Substitutions in a minibinder against molybdopterin-guanine dinucleotide biosynthesis protein B

The target is molybdopterin-guanine dinucleotide biosynthesis protein B from Chengkuizengella.

Target sequence: MKKPKVIQVVGYKNTGKTTLICKLIEKLQSAGYMVGVIKHDAHEFELDMEGRDTWMYQKAGAHSIAITSDKGNETCIIHKKYTPLNEIIKNMKDKDIIIVEGFKLEKYQKIVMIKSEDDIELLSSLENVIAAVTWIPVEFNEIPVFSINDIHSISSVIYPEK

Starting binder: MTLAEARRKFPVGAEVYFEDAASSDNDPDPPAVVLAVFKQRGKPYARIRTYDHYYGEYLIERVRVFRIRLIQ

In silico complex, binder last:
Amino acid sequence: MKKPKVIQVVGYKNTGKTTLICKLIEKLQSAGYMVGVIKHDAHEFELDMEGRDTWMYQKAGAHSIAITSDKGNETCIIHKKYTPLNEIIKNMKDKDIIIVEGFKLEKYQKIVMIKSEDDIELLSSLENVIAAVTWIPVEFNEIPVFSINDIHSISSVIYPEK
Amino acid sequence: MTLAEARRKFPVGAEVYFEDAASSDNDPDPPAVVLAVFKQRGKPYARIRTYDHYYGEYLIERVRVFRIRLIQ
């Protein structure tokens, strides 16, 4: 069975990580790839809306919640535990590509966001950097550097077909 | 900021917030403790210790001093 390609997007706050990831999803999905996304969040998060039954079950202390819809073709599962990145990836093995926001200590291939000259140090301090995506002119000959708007070239680094 | 100024502002044991490249745009800057302040390539750096809740362990990082601020 073919394993999904995993690519991390790393960068300081407000460097365009979400914008790039959304553009990549659109581009890759339109090309026929099954795309998964994993996000690191350093704090507690709530994806459920206050007042819904499932939100209330979580506040009452449920360790896992699941909602599934046969008409909506959607399933949401929330576990009140942390799960290692490699385990999350295993649960997405049906995807062609998994885009990971954050997890800078993980050693998957990385795209690094550069918004200012002070961000350039990330290119030398992180492992397995395969490209930089930038808002500013950057001279760095060891890896490709793309404008944030060059989605075609960026996606070709991830999947070099077509 | 000079190295002497950085060491005065951020003594060993100082509690700081730092800009973390792993943070999402809406996350607050995480806390850390300064372990050392030193000069590298003409610029002041801090060695900091932070607790990574995902890995359940303390991590040691090197950051530019401009990326940290004292917890008030």

All structures and effects described here are predictions from a model, and none has been checked by experiment.

Round 1. A21G and R67Y change two binder loop residues. Ala21 forms a backbone hydrogen bond with target Gly11 and rests against target Tyr12 and Leu122, while Arg67 hydrogen-bonds to the target's Tyr12 and Asp118 backbone and makes a salt bridge with its Asp119. The pair is predicted to bind worse, so the starting design remains the running best. No reliable binding mode emerges. A lost methyl group or a lost positive charge could each be responsible.

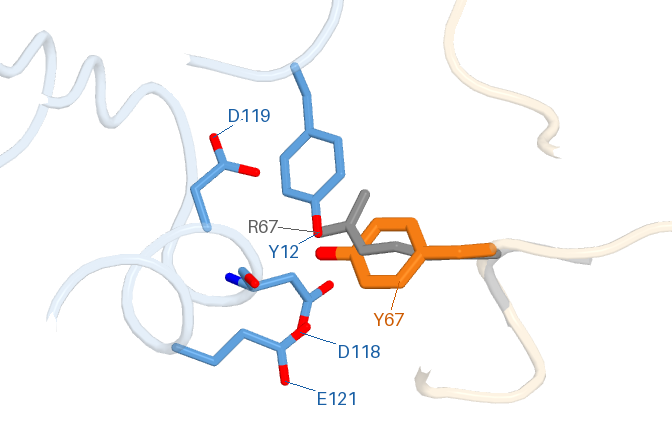
R67Y overlaid on the earlier pose, with the old side chain gray, the new one orange, and target Tyr12, Asp118, Asp119 and Glu121 blue. Dashes in these pictures mark polar contacts in a single prediction; the text goes by what most predictions agree on, which may be fewer bonds.

Round 2. A21E replaces the same alanine beside target Tyr12 and Leu122, and E61H replaces a strand glutamate that forms a salt bridge with target Lys104. Predicted binding is weaker, and neither is kept. The variant cannot be placed with confidence, perhaps because it brings a charge into a nonpolar spot while giving up an ion pair.

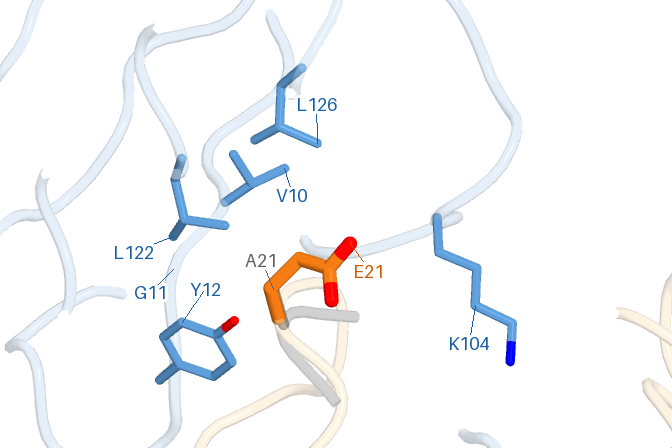
A21E with target Val10, Gly11, Tyr12 and Leu122.

Round 3. A22G removes the methyl group from a binder loop residue that leans on target Lys104. The substitution is computed to be favorable and enters the running best. Gly22 only grazes target His40, Gly102, Phe103 and Lys104, and binder Tyr54 loses its packing against target Thr83. These contacts do not explain the gain, though glycine may let the loop settle more comfortably.

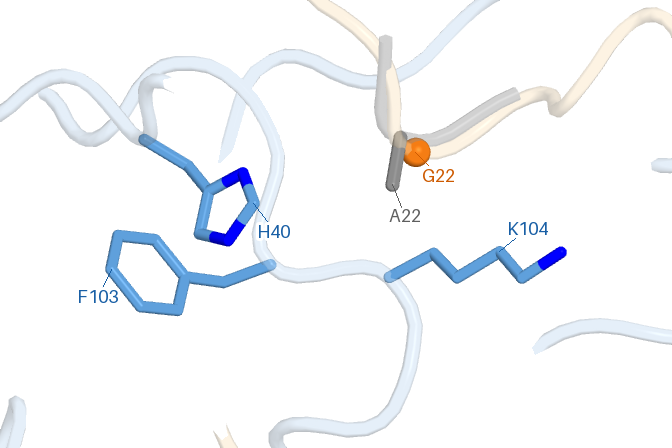
A22G with target His40, Phe103 and Lys104.

Round 4. P28D, E61Y and R67K come together. In the binder, Pro28 lies against target His43, Glu61 pairs with target Lys104, and Arg67 engages target Tyr12, Asp118 and Asp119. The set is expected to reduce affinity greatly and is dropped. The model finds no dependable pose. Lysine keeps arginine's charge with less capacity for hydrogen bonding, but the loss of a rigid proline or an acidic partner could matter as much.

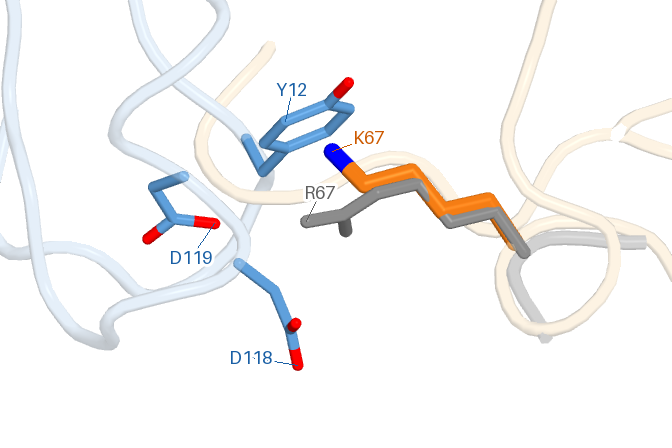
R67K overlaid on the earlier pose, with target Tyr12, Asp118 and Asp119.

Round 5. G22F puts an aromatic ring on the loop glycine that skims target His40 and Gly102 to Lys104, and D52E lengthens a strand aspartate that just brushes target Leu105. This variant is predicted to bind far better and becomes the running best. Binder Phe22 nestles among target Val10, Gly102, Phe103, Lys104, Lys110 and Leu126, while binder Glu52 lies along Lys104 and forms a salt bridge with it. Binder Tyr55 also gains contact with target Phe103. The ring probably fills a largely nonpolar pocket as the longer acid reaches the lysine, although their shares of the gain cannot be separated.

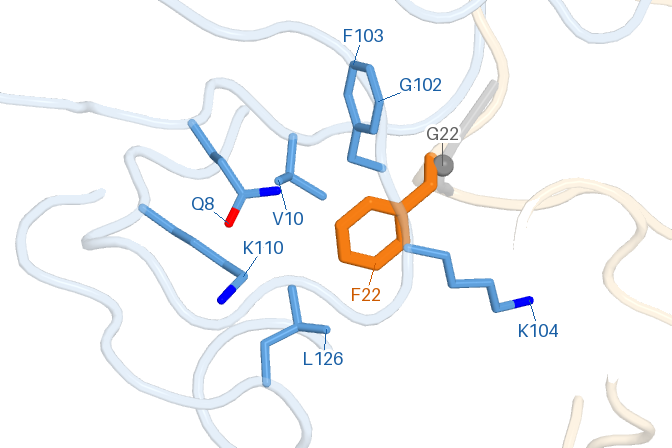
G22F with target Val10, Gly102, Phe103, Lys104, Lys110 and Leu126.

Round 6. N26D gives a negative charge to a binder loop asparagine in faint contact with target Lys39. It is computed to be strongly unfavorable, and the running best stands. Asp26 finds no lasting partner here. Elsewhere, binder Glu52 loses its salt bridge to target Lys104, and binder Arg67 its hydrogen bond to the backbone of target Asp118. This suggests a shift in how the binder sits, but the local contacts do not explain so large an effect.

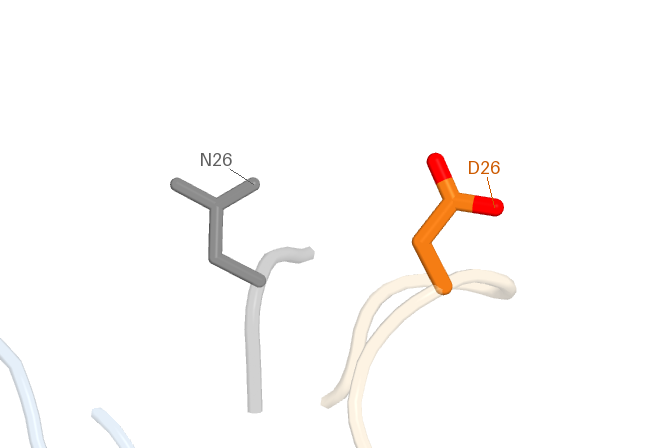
N26D with the old binder overlaid on the new pose and no target residue near enough to draw.

Round 7. E61R reverses the charge of the strand glutamate paired with target Lys104. Predicted binding is much weaker, so Glu61 stays. No trustworthy arrangement of the complex is found. As a lone substitution, this points directly at position 61, where arginine probably turns an attraction to the lysine into repulsion.

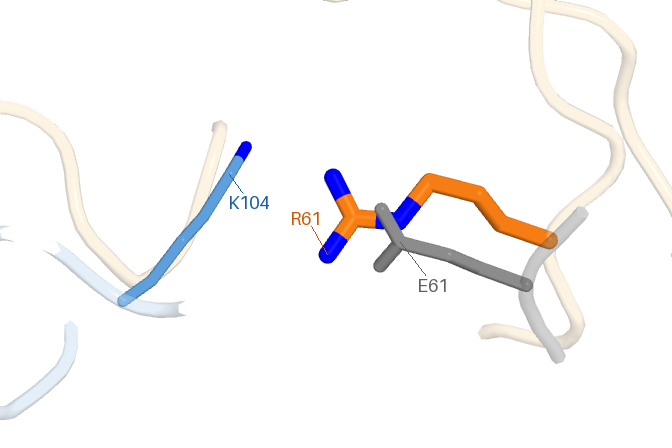
E61R with target Lys104.

Round 8. P31E replaces a binder strand proline that has no persistent contact with the target. Predicted binding is essentially unchanged, and the running best keeps its proline. Glu31 does not engage the target either, which likely explains the indifference.

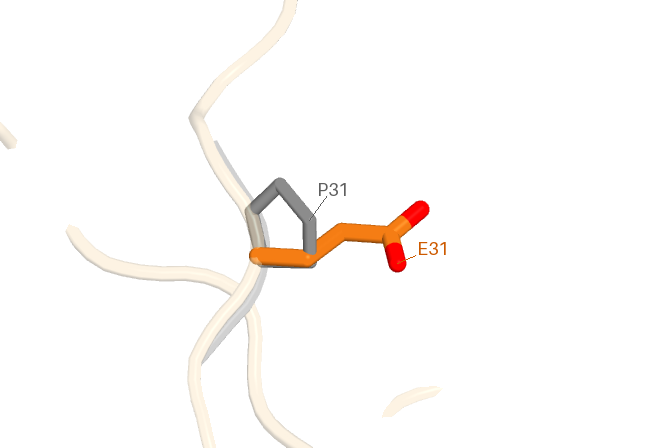
P31E, with no target residue near enough to draw.

Round 9. E52F swaps in a ring for the glutamate that lies along target Lys104 and pairs with its charge. The change is predicted to destabilize the complex and is not kept. Binder Phe52 still touches the lysine but cannot form a salt bridge, and binder Tyr54 and Arg67 lose hydrogen bonds to the target backbone. Nonpolar bulk appears to be a poor substitute for a long acid here.

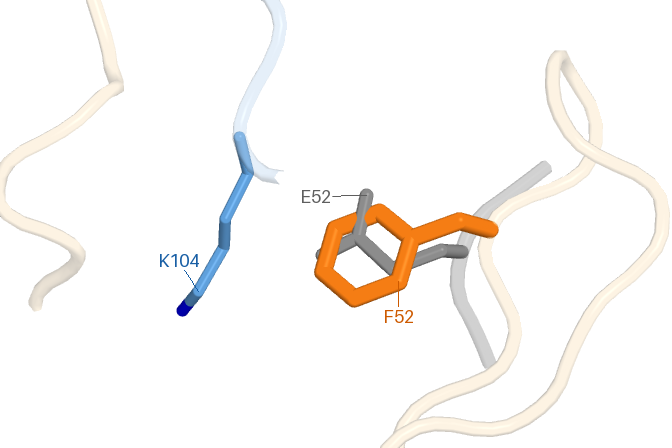
E52F with target Lys104.

Round 10. F22Y, E52R and Y54L alter three parts of the binder. Phe22 occupies the pocket by target Val10 and Leu126, and Glu52 pairs with target Lys104. Tyr54, in a loop, touches target His40, Tyr82 and Phe103 and hydrogen-bonds to the target backbone at Thr83 and Leu85. The combination is predicted to bind far worse and is discarded. Its pose is uncertain. Charge reversal beside the lysine and loss of the tyrosine's hydrogen bonds are plausible causes, and a hydroxyl in the pocket may add to them.

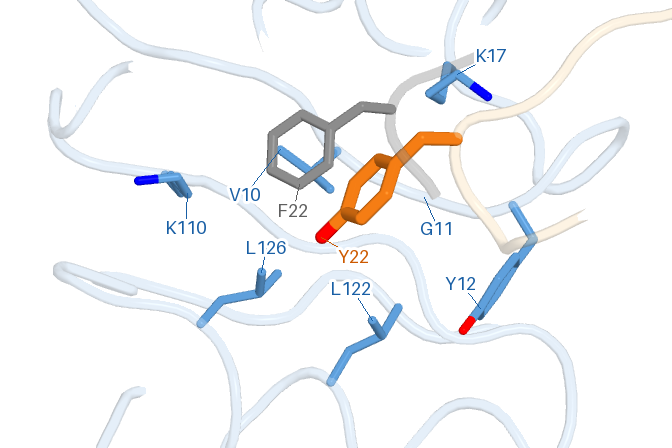
F22Y overlaid on the earlier pose, with target Val10, Tyr12, Lys17, Lys110, Leu122 and Leu126.

Round 11. Y55K replaces a binder loop tyrosine that covers target Phe103, Leu105 and Glu106 and hydrogen-bonds to that glutamate. The substitution is expected to reduce affinity, so the tyrosine remains. Lys55 keeps contact with target Leu105 and makes a salt bridge with Glu106, but it leaves Phe103, and binder Glu52 lets go of target Lys104. The new ion pair apparently cannot repay the loss of the ring's broad contact.

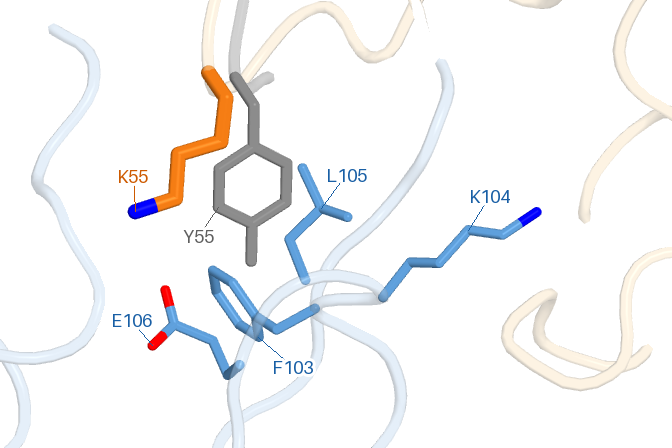
Y55K with target Phe103, Lys104, Leu105 and Glu106.

Round 12. P28M puts a flexible side chain in place of the loop proline resting on target His43. It is computed to be highly unfavorable and is left behind. With no well-defined pose, there are no new contacts to inspect. Proline restricts the backbone, so it may hold the neighboring binder residues Asp27 and Asp29 in position for target Lys13.

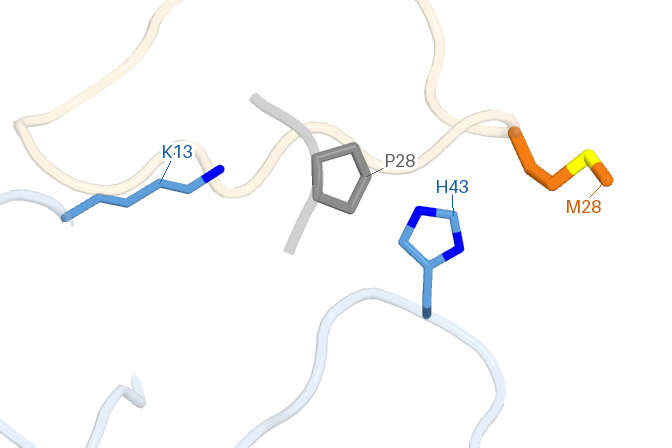
P28M overlaid on the earlier pose, with target Lys13 and His43.

Round 13. F22L changes the ring in the pocket by target Val10. D25L changes a loop aspartate that hydrogen-bonds to the backbone of target Asn14 and forms a salt bridge with target Lys17. Together they are predicted to destabilize the complex greatly, and the running best is unchanged. The binder adopts no convincing position. Leucine may underfill the pocket at 22, and at 25 it cannot reproduce a carboxylate's polar bonds.

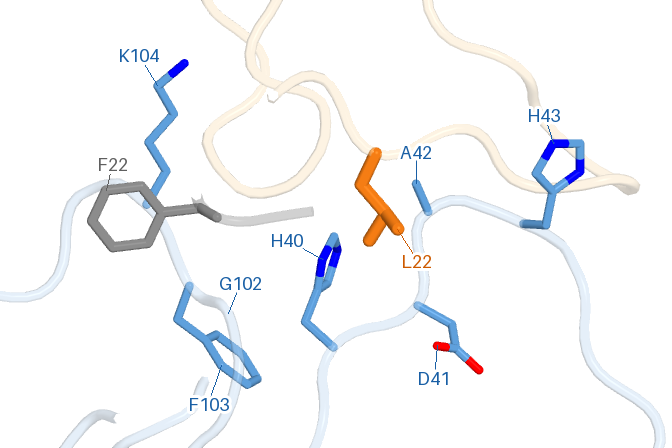
F22L overlaid on the earlier pose, with target His40 to His43 and Gly102 to Lys104.

Round 14. D25H, D27T and Y55W all fall in binder loops. Asp25 holds target Asn14 and Lys17, and Asp27 hydrogen-bonds with target Lys13 and Ala42 while sitting near the like charge of target Asp41. Tyr55 covers target Phe103, Leu105 and Glu106. Predicted binding is far weaker, and all three are set aside. The placement is again unreliable. Any relief of repulsion at position 27 seems outweighed, possibly by losing the acid at 25 or enlarging the ring at 55.

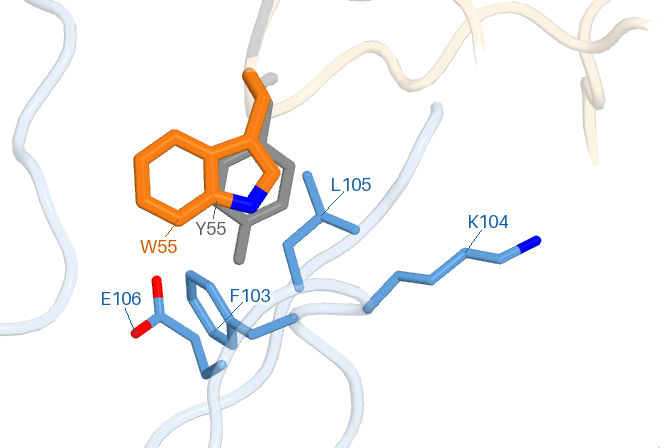
Y55W overlaid on the earlier pose, with target Phe103 to Glu106.

Round 15. Y55I replaces the tyrosine over target Phe103, Leu105 and Glu106, while L59R replaces a strand leucine against target Lys104 and Leu105. The pair is expected to reduce affinity sharply and is not carried forward. Both new side chains touch only Leu105, and binder Tyr54 loses its hydrogen bonds to the backbone of target Thr83 and Leu85. Removing the ring may unsettle its neighbor, and a positive charge near target Lys104 may also cost something.

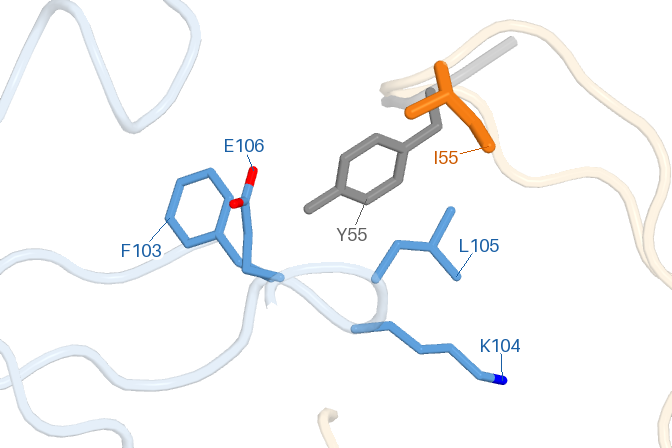
Y55I with target Phe103, Lys104, Leu105 and Glu106.

Round 16. N26D returns alongside E57K and I68M. Binder Asn26 lightly contacts target Lys39, while on the binder's strands Glu57 rests against target Leu105 and Ile68 has no regular target partner. The trio is predicted to stabilize the complex and joins the running best. Asp26 now forms a salt bridge with target Lys39, despite lying near target Asp41. Lys57 only skims the target leucine, and Met68 stays out of the interface. Since N26D alone is strongly unfavorable in the model, its effect seems to depend on its companions, though the contacts do not show how.

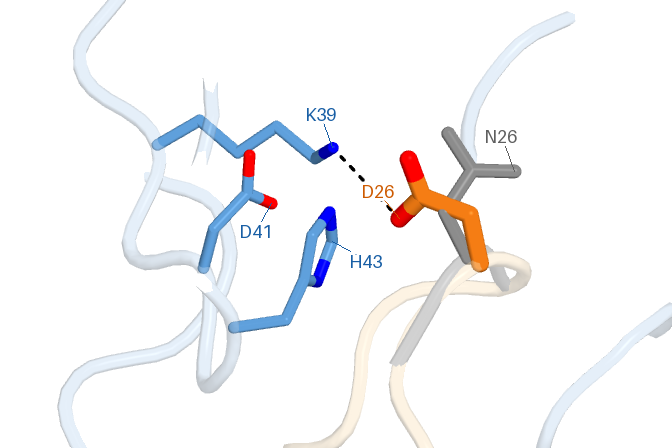
N26D with target Lys39, Asp41 and His43.

Round 17. F22Y adds a hydroxyl to the ring by target Val10 and Leu126, Y55V shrinks the tyrosine over target Phe103, Leu105 and Glu106, and R64L replaces a strand arginine paired with target Asp118. The variant is predicted to bind worse and is dropped. Binder Tyr22 still fills the pocket, but Val55 reaches only target Leu105, and Leu64 touches the aspartate without a charge to match it. Binder Lys43 takes up a salt bridge with that aspartate, while binder Tyr54 loses its bonds to the target backbone. The missing ring at 55 is a plausible contributor, as in round 15, but is not isolated here.

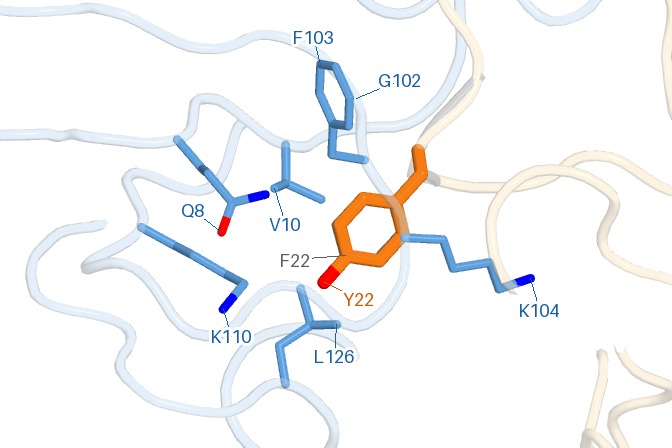
F22Y with target Val10, Gly102, Phe103, Lys104, Lys110 and Leu126.

Round 18. F22M, S23N and Y54T replace the binder's pocket phenylalanine, a loop serine whose backbone hydrogen-bonds to target Lys17, and the tyrosine bonded to target Thr83 and Leu85. The set is computed to be unfavorable, leaving the running best as it is. Met22 keeps most of the pocket contacts, whereas Asn23 makes only glancing ones. Thr54 hydrogen-bonds to target His40 and touches target Tyr82 but lacks the tyrosine's backbone partners, and binder Asp25 loses its bond to target Asn14. The cost is probably spread over several of these changes.

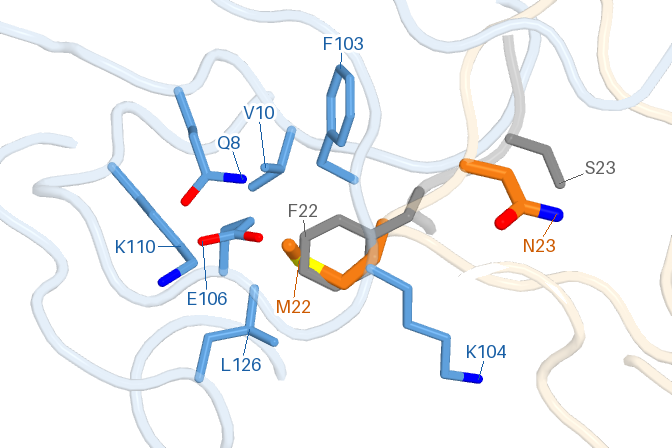
F22M and S23N with target Val10, Phe103, Lys104, Lys110 and Leu126.

Round 19. A21S, P28E and K57P change the binder's alanine beside target Gly11, Tyr12 and Leu122, its proline on target His43, and its lysine at the edge of target Leu105. Predicted binding is much weaker, and none is adopted. Ser21 and Glu28 preserve the old contacts, while Pro57 makes no consistent one. Binder Tyr54 loses its hold on target His40, Thr83 and Leu85 as binder His53 and Tyr58 move into contact. A proline in the strand may distort the adjoining loop, although the other substitutions could contribute.

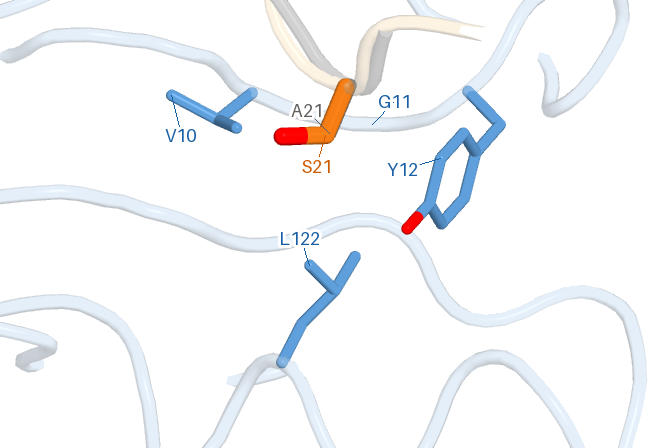
A21S with target Val10, Gly11, Tyr12 and Leu122.

The best design overall comes from round 16 and carries A22F, N26D, D52E, E57K and I68M relative to the start. It is predicted to bind far better than the starting binder, with a confidently modelled interface.

Final binder: MTLAEARRKFPVGAEVYFEDAFSSDDDPDPPAVVLAVFKQRGKPYARIRTYEHYYGKYLIERVRVFRMRLIQ

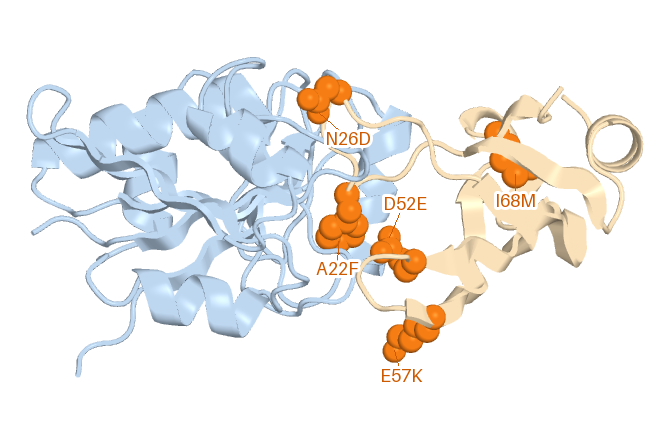
The final complex, with the target pale blue, the binder pale orange, and side chains that differ from the start as orange spheres.

Against this target, the predictions favor a binder loop that combines nonpolar fit with acidic side chains. It has a small alanine at 21 against target Tyr12 and Leu122, phenylalanine at 22 in the pocket by target Val10 and Leu126, aspartate at 25 for target Asn14 and Lys17, and proline at 28 against target His43. They also favor glutamates at binder positions 52 and 61 near target Lys104, tyrosine at 54 for the target backbone at Thr83 and Leu85, and tyrosine at 55 over target Phe103, Leu105 and Glu106. Arginines at 64 and 67 complement target Asp118 and Asp119. Single substitutions support the choices at 28, 52, 55 and 61, while the others rest on contacts and combined changes.

The predictions disfavor removing or reversing the negative charge around target Lys104, replacing binder Pro28, and trading the interface's aromatic rings for aliphatic side chains, even when a new salt bridge results. Aspartate at binder position 26 is favored only in the company of Lys57 and Met68, so those three are best treated as a set.